The target was a bacterial HicB family antitoxin from a type II toxin-antitoxin system.

Target sequence: MTTKSRPKSLRLTAEVWKEGSMYTAYCRELDLASCGRTIEEAWNNLREVFQIFLKETSQKGTLKELLAEAGLMDQGDRIGRPEHFIGHLELPLPS

Starting nanobody, numbered sequentially: QVQLVESGGGLVQPGRSLRLSCAASGYNIKFKPLAWYRQAPGKQRELVASIYADDNTIYADSVKGRFTISRDNGKNTVYLQMNSLKPEDTAVYYCNVRFHDYWGQGTQVTVSS

Here is the predicted structure of the unmutated complex.
């Protein structure tokens, strides 16, 4: 039997912003998005898009290749982007 | 490689309708966030409508209730149905895979009496 455990999760990033009366949720790694009337709704709708995407690509046998093309690597306990740091920079505007 | 080709623009009177089409080749639009943008002379390009993999949509306030974005994954095509057109809708309309630099050449829509 193998002693190597499979990754238990897929780590992705998502950002949400307001566009008119709606919020857009976007995942750059997989190029997936959705929207909603609230941040929570947009976030949850994006999660559902992930579930559909994972199901369909797994059934087609294309999931592993698509994750690799997106730069998502086995990190032990999860699949995700290696050495991926997210932050905000706040810079003054010129006068 | 990736090509987006818009069609269906033209000159129409206010209150009339047009249907724009955007055929994609070299790129499968299934699951992808798709949009129509427009740019009038001397103005910034603005988002008109977006459609997502779950068929949720966003519309600019200025077109809500008049325009409908849709897609046909089998034809790899996205549409914009534009009803009750106003002179303010005059612009070059572009389709785009959102958050990517895949743009068509645009199609001119002119609404004038």
């Amino acid at each position: 039997m193998t002693t190597k455990s499979r990754p238990k999760s897929l780590r992705l990033t998502a950002e949400v912003w307001k566009e008119g009366s709606m919020y857009t949720a976007y995942c750059r790694e997989l190029d997936l998005a959705s929207c909603g009337r609230t941040i929570e709704e947009a976030w949850n709708n994006l999660r559902e898009v992930f579930q559909i995407f994972l199901k369909e690509t797994s059934q087609k046998g294309t999931l592993k290749e698509l994750l690799a093309e997106a730069g998502l690597m086995d990190q032990g306990d999860r699949i995700g982007r290696p050495e991926h740091f997210i932050g905000h920079l706040e810079l003054p505007l010129p006068s | 490689q990736v090509q987006l080709v818009e069609s269906g623009g033209g000159l129409v009177q206010p209150g009339r309708s047009l249907r724009l089409s955007c055929a994609a080749s070299g790129y499968n639009i299934k699951f992808k966030p798709l949009a129509w943008y427009r740019q009038a002379p001397g103005k910034q390009r603005e988002l008109v409508a977006s459609i997502y993999a779950d068929d949720n949509t966003i519309y600019a306030d200025s077109v809500k209730g008049r325009f409908t974005i849709s897609r046909d994954n089998g034809k790899n095509t996205v549409y914009l149905q534009m009803n009750s057109l106003k002179p303010e809708d005059t612009a070059v309309y572009y389709c785009n895979v959102r958050f990517h630099d895949y743009w068509g050449q645009g199609t001119q829509v002119t609404v004038s009496s």

All structures and outcomes here were predicted by computer, and no binding was measured.

The first variant changed the binder's aspartate 54 to glutamine and threonine 57 to phenylalanine, both in CDR2. Asp54 had hydrogen-bonded to target Ser34 and rested against Val49, while Thr57 only grazed Met22 and Cys35. What the pair did, basically, was reduce predicted binding. Gln54 traded both contacts for target Ile52, and Phe57 stayed peripheral. The lost hydrogen bond may have contributed.

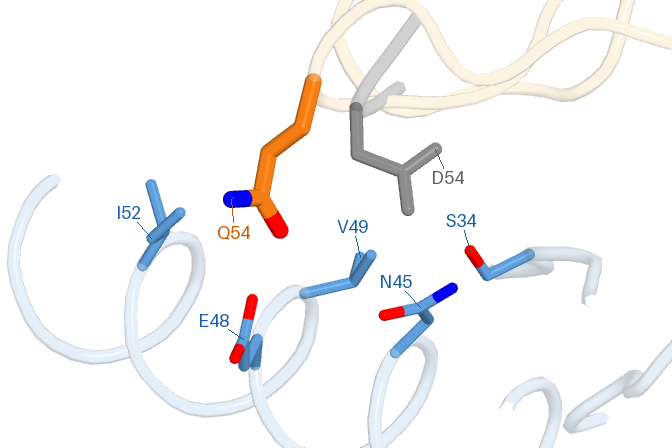
Aspartate 54 to glutamine near target Ser34, Val49 and Ile52, with the old side chain gray, the new one orange and target residues blue. Each close-up shows one of several predicted models, with close polar atoms joined by dashes; the discussion ignores those that don't recur across predictions.

In CDR3, valine 97 was changed to histidine and arginine 98 to valine. Val97 had no lasting contact, whereas Arg98 formed a salt bridge with target Glu19. One would expect this variant to bind far more weakly than the parent sequence. It could not be placed reliably on the target. Valine cannot pair with a carboxylate, although the histidine may also have disturbed the loop.

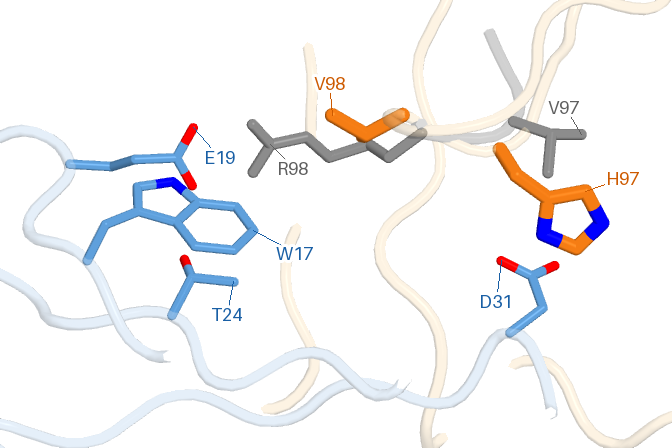
Valine 97 to histidine and arginine 98 to valine, with target Trp17 and Glu19.

Next came lysine 30 to arginine in CDR1. Lys30 had formed a salt bridge with Glu56 on a target helix, but lay near the target's like-charged Lys60. The computed outcome was positive for binding, and this became the parent sequence. Arg30 kept the bridge without that close approach, though binder Tyr52 lost contact with target Thr24. Arginine's broad guanidinium group may pair better with this glutamate.

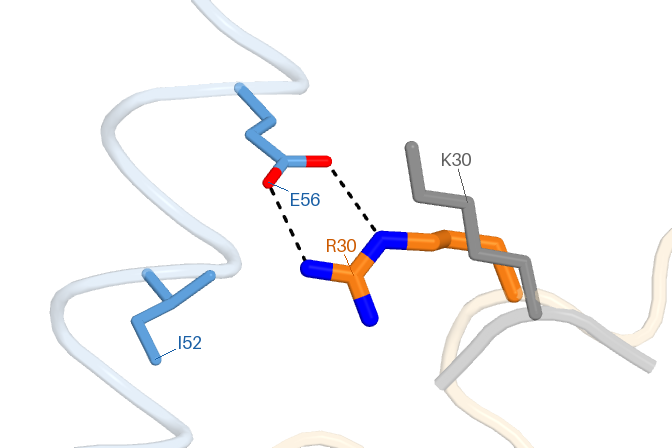
Lysine 30 to arginine, with target Ile52 and Glu56.

Arginine 30 to proline was then combined with histidine 100 to tyrosine in CDR3. Arg30 had paired with target Glu56, and His100 had both hydrogen-bonded to and leaned on target Asp31. These mutations lowered predicted binding. Pro30 made no stable contact, and Tyr100 kept only the hydrogen bond. New packing elsewhere, including binder Asn28 against target Leu66, apparently did not compensate.

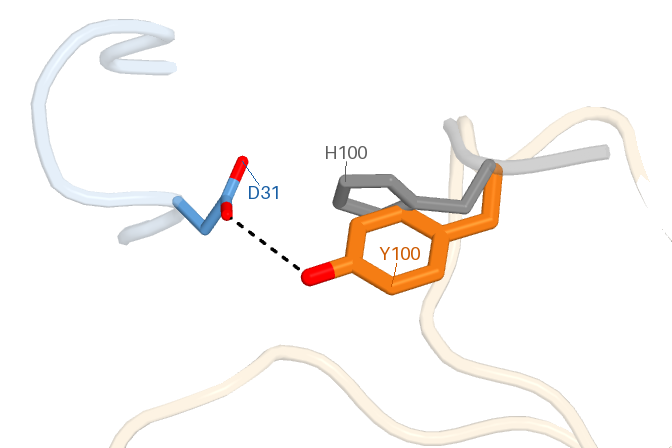
Histidine 100 to tyrosine, with target Asp31.

Two CDR2 mutations followed, alanine 53 to proline and isoleucine 58 to methionine. Ala53 had sat against target Val49, and Ile58 against Met22 and Cys35. The variant was expected to bind more tightly, and both mutations were carried forward. Pro53 stayed on Val49, while Met58 added target Glu19 to its partners and binder Asn56 eased off Cys35. Proline may have stiffened the loop and methionine offered extra reach, but their effects were not separated.

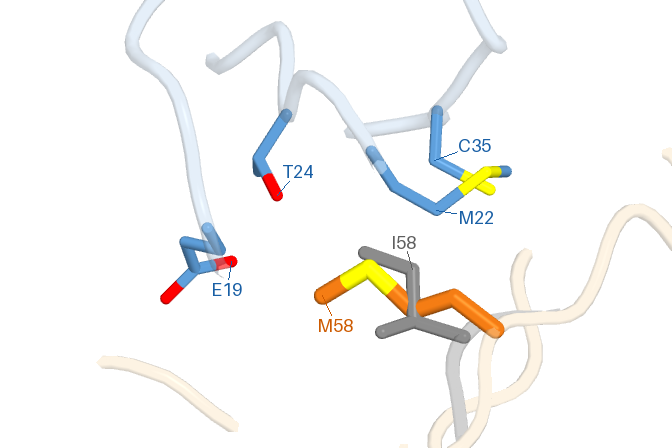
Isoleucine 58 to methionine, with target Glu19, Met22 and Cys35.

Changing arginine 30 to lysine put the original residue back opposite target Glu56, the arginine's salt-bridge partner. The computed effect on binding was negative. Lys30 still formed the bridge and even packed against the glutamate, so the contacts did not explain the drop. It did agree with the earlier preference for arginine.

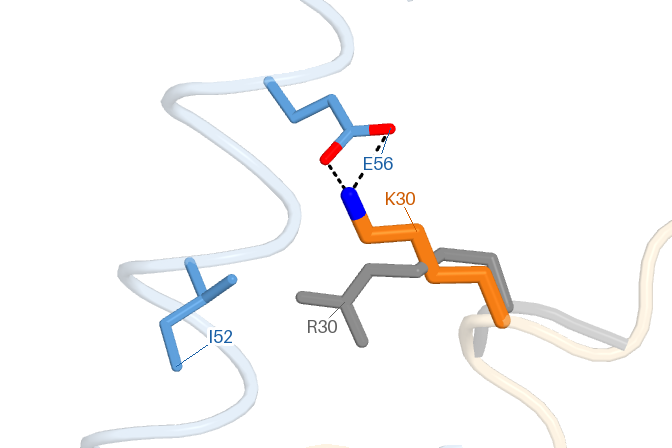
Arginine 30 to lysine, with target Ile52 and Glu56.

Tyrosine 27 to leucine altered a CDR1 residue that had initially hydrogen-bonded to target Asp31 but by now made no consistent contact. The mutation left predicted binding about where it was, and was not kept. Leu27 also stayed clear of the target, which probably explained the tolerance.

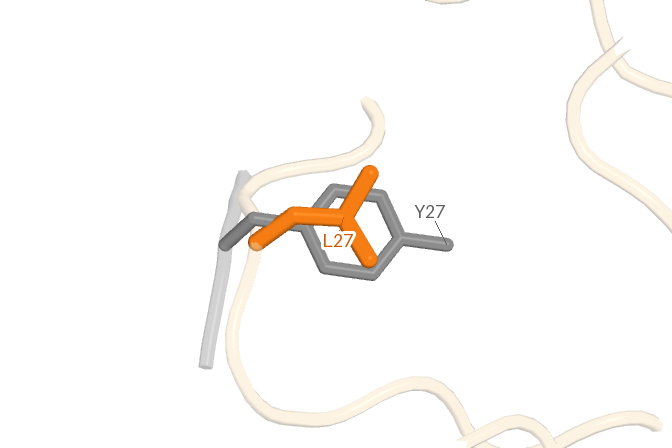
Tyrosine 27 to leucine, with no target residue near enough to show.

Phenylalanine 99 to aspartate replaced a CDR3 ring that lay against Trp17 and Tyr26 on the target's strands. One would expect much weaker binding than with the parent sequence. Asp99 found no lasting partner, and the binder also lost the packing of Met58 on Glu19 and of His100 on Asp31. A small, charged side chain was presumably a poor match for this aromatic patch.

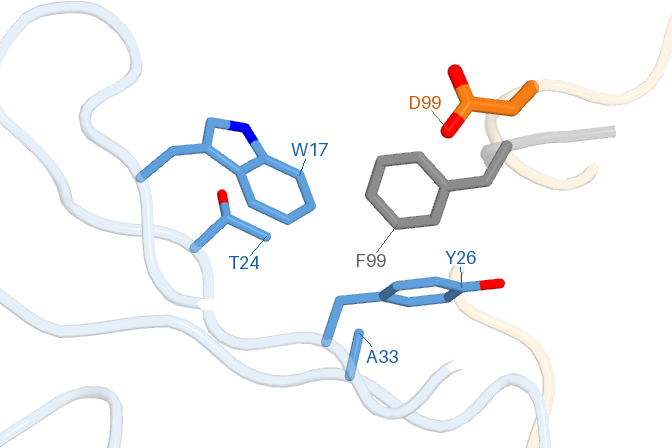
Phenylalanine 99 to aspartate, with target Trp17 and Tyr26.

Tyrosine 27 to leucine was next paired with tyrosine 52 to phenylalanine in CDR2. Tyr27 was out of contact, while Tyr52 covered the target strand at Ala33, Ser34 and Cys35. The computed outcome was essentially flat, and the parent sequence stayed. Phe52 covered the same stretch plus target Thr24, and binder Asn56 returned to Cys35. The ring seemed to matter more than its hydroxyl.

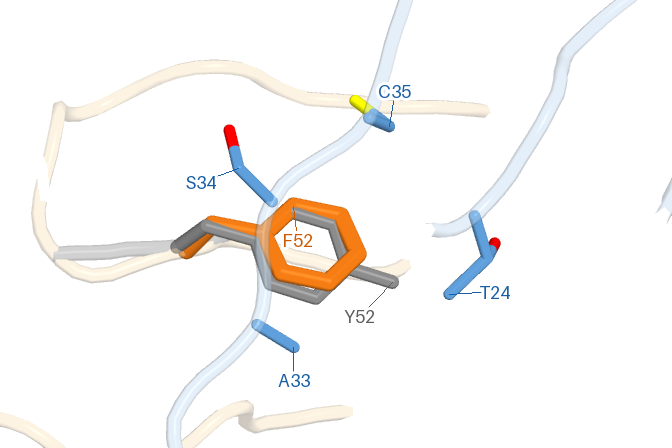
Tyrosine 52 to phenylalanine, with target Thr24, Ala33, Ser34 and Cys35.

Phenylalanine 31 to leucine shrank a CDR1 side chain that nestled among target Leu32, Ile52, Phe53 and Glu56. This made little difference to predicted binding and was not adopted. Leu31 retained only Phe53, so the contacts alone would have suggested a loss. A medium-sized hydrophobic group may have been enough here.

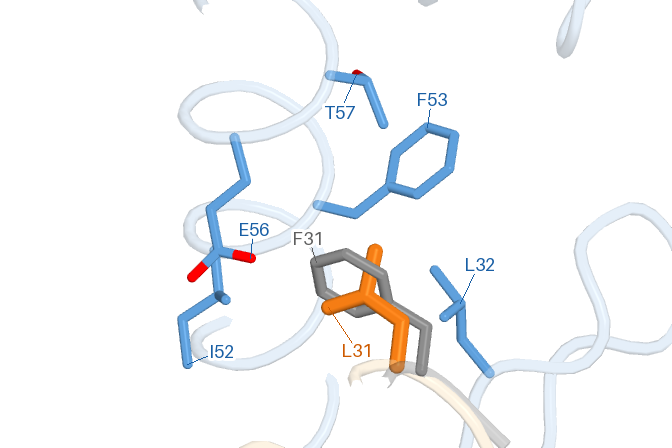
Phenylalanine 31 to leucine, with target Leu32, Ile52, Phe53 and Glu56.

Another variant combined tyrosine 52 to phenylalanine with methionine 58 to isoleucine. Tyr52 had lain along target Ala33 to Cys35, and Met58 had touched Glu19, Met22 and Cys35. It was expected to bind more weakly than the parent sequence. Phe52 again added Thr24, and the binder's framework Lys64 hydrogen-bonded to target Ser21, but Ile58 fell short of Glu19. Since Phe52 had been tolerated before, losing methionine's reach was the likelier cause.

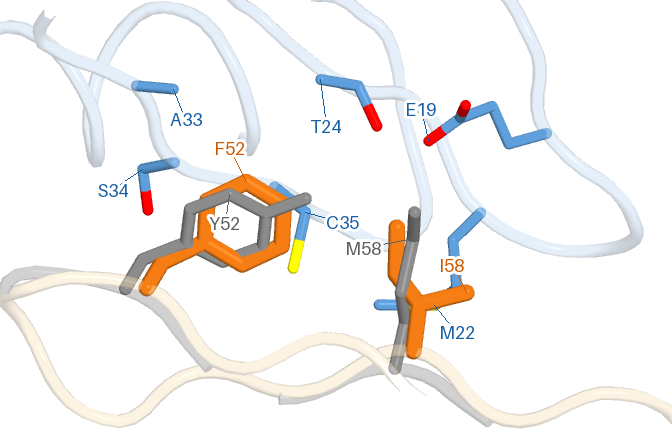
Tyrosine 52 to phenylalanine and methionine 58 to isoleucine, with target Glu19, Met22 and Ala33 to Cys35.

Tyrosine 52 to leucine and phenylalanine 99 to leucine removed the rings facing target Ala33 to Cys35 and target Trp17 and Tyr26, respectively. The computed outcome was strongly negative for binding. Leu52 held only Cys35, although Leu99 kept its partners and added Ala33. The binder shifted, gaining CDR1 contacts but pulling Asp54 off Ser34 and Val49, and Met58 off Glu19. One or both rings may have helped to seat it.

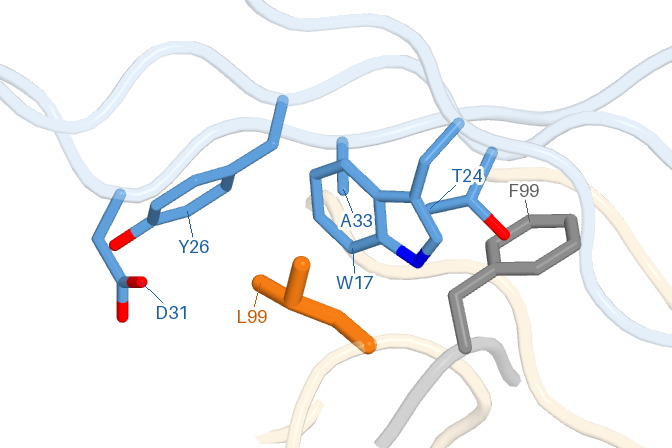
Phenylalanine 99 to leucine near target Trp17, Tyr26 and Ala33, with the old binder overlaid on the new pose.

Phenylalanine 31 to serine came with aspartate 54 to glycine. Phe31 had occupied the patch around target Leu32, Ile52 and Phe53. Asp54 had engaged Ser34 and Val49, though it lay near the target's like-charged Glu48. Together the mutations cut predicted binding sharply. Ser31 merely brushed Leu32, and Gly54 hardly reached Ile52. Hydrophobic packing and a hydrogen bond vanished at once, and either loss could have mattered.

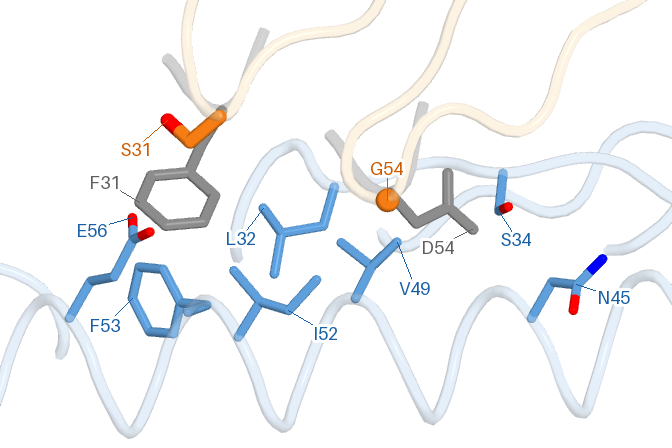
Phenylalanine 31 to serine and aspartate 54 to glycine, with target Leu32, Ser34, Val49, Ile52 and Phe53.

Arginine 30 to histidine and arginine 98 to lysine altered the residues that formed salt bridges with target Glu56 and Glu19. One would expect this variant to bind far less tightly than the parent sequence. His30 made only a hydrogen bond to Glu56, while Lys98 preserved its bridge and binder Phe99 picked up Thr24. Mostly uncharged histidine was a plausible culprit, but lysine may also have been an imperfect substitute.

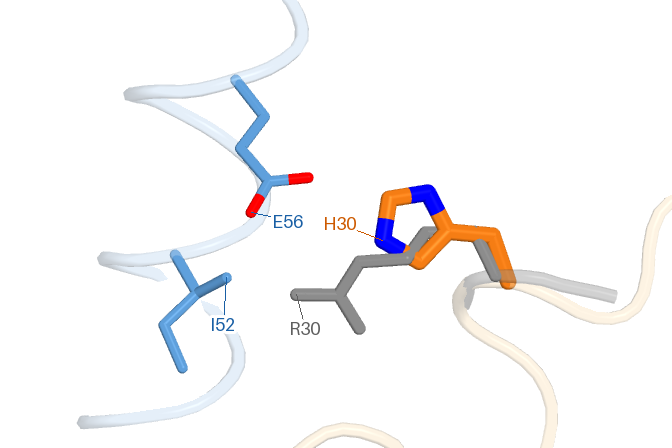
Arginine 30 to histidine, with target Ile52 and Glu56.

Within CDR1, tyrosine 27 to leucine was tried with proline 33 to alanine. Tyr27 had no regular partner, and Pro33 pressed against the target's Ala33. The computed effect on binding was positive, and this became the parent sequence. Leu27 remained out of contact and the new alanine scarcely met the target, but binder Phe99 now reached target Ala33 and Lys64 hydrogen-bonded to Ser21. As Leu27 alone had been neutral, removing the proline probably helped, perhaps by making room for Phe99.

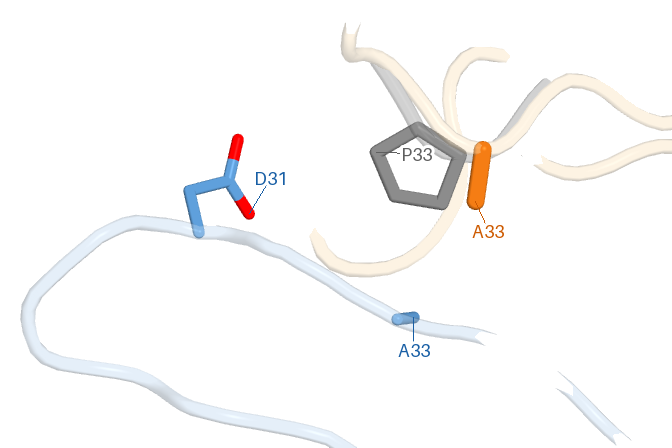
Proline 33 to alanine, with target Asp31 and Ala33.

Aspartate 54 to tyrosine put a bulky ring in place of the CDR2 residue that engaged target Ser34 and Val49. What this did was weaken predicted binding. Like glutamine before it, Tyr54 lay against target Ile52 instead. Binder Asn56 took over hydrogen bonding to Ser34 and Tyr52 gained Thr24, yet the short aspartate apparently fitted the site better.

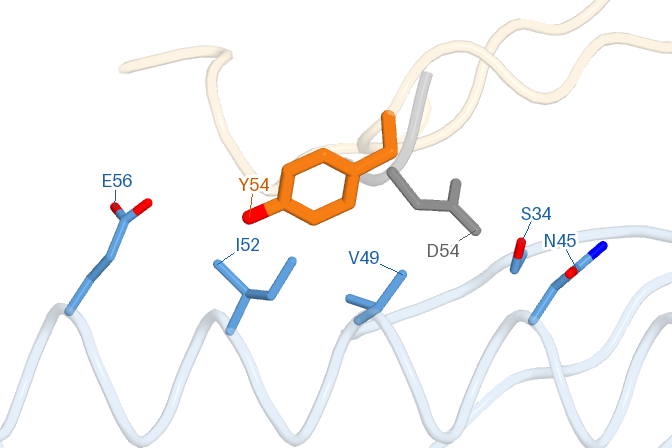
Aspartate 54 to tyrosine, with target Ser34, Val49 and Ile52.

Alanine 33 to phenylalanine in CDR1 was combined with asparagine 56 to leucine in CDR2. The alanine had only skimmed target Ala33, as Asn56 had Ser34, Cys35 and Asn45. Binding was expected to be much weaker than with the parent sequence. Phe33 packed against target Thr24 and Ala33, Leu56 against Cys35, and binder Tyr52 hydrogen-bonded to Thr24. However, Phe99 lost Ala33 and Met58 lost Cys35, suggesting that the larger newcomers crowded out useful neighbors.

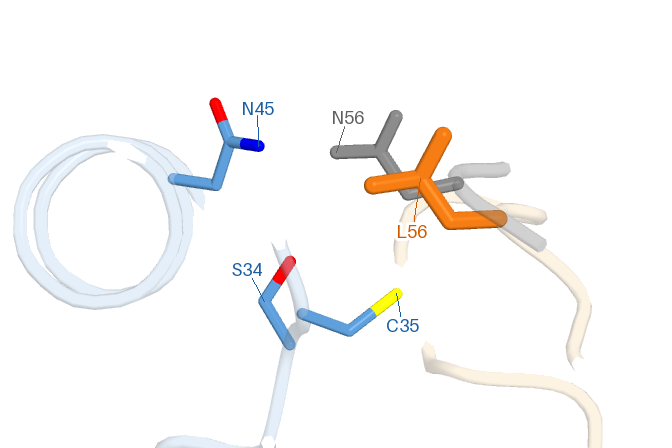
Asparagine 56 to leucine, with target Ser34, Cys35 and Asn45.

The best design overall carried tyrosine 27 to leucine, lysine 30 to arginine, proline 33 to alanine, alanine 53 to proline and isoleucine 58 to methionine. It had a confidently modelled interface and was predicted to bind far better than the starting nanobody.

Final sequence: QVQLVESGGGLVQPGRSLRLSCAASGLNIRFKALAWYRQAPGKQRELVASIYPDDNTMYADSVKGRFTISRDNGKNTVYLQMNSLKPEDTAVYYCNVRFHDYWGQGTQVTVSS

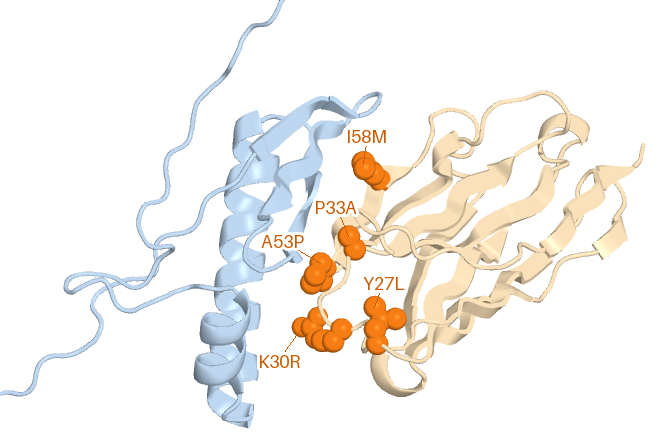
The final complex, with the target pale blue, the binder pale orange and the mutated side chains as orange spheres.

The predictions favored a binder with nonpolar packing on the target's strands and helix, flanked by partners for its acidic residues. Those partners were Arg30 for target Glu56, Arg98 for Glu19, and Lys32 and His100 for Asp31, although Lys32 was never varied. The packing called for an aromatic ring at binder position 52 along target Ala33 to Cys35, phenylalanine at 99 against Trp17 and Tyr26, and phenylalanine or leucine at 31 against Phe53. Methionine suited position 58, alongside Pro53, while a short aspartate suited 54 opposite target Ser34, and a small residue suited 33.

The predictions argued against replacing either arginine, putting a negative charge at 99, changing Asp54, or adding bulk at 33 and 56 together. Several of these lessons came from paired mutations and remained tentative. Extra contacts alone were a poor guide, since variants that gained them often displaced others and were predicted to bind more weakly.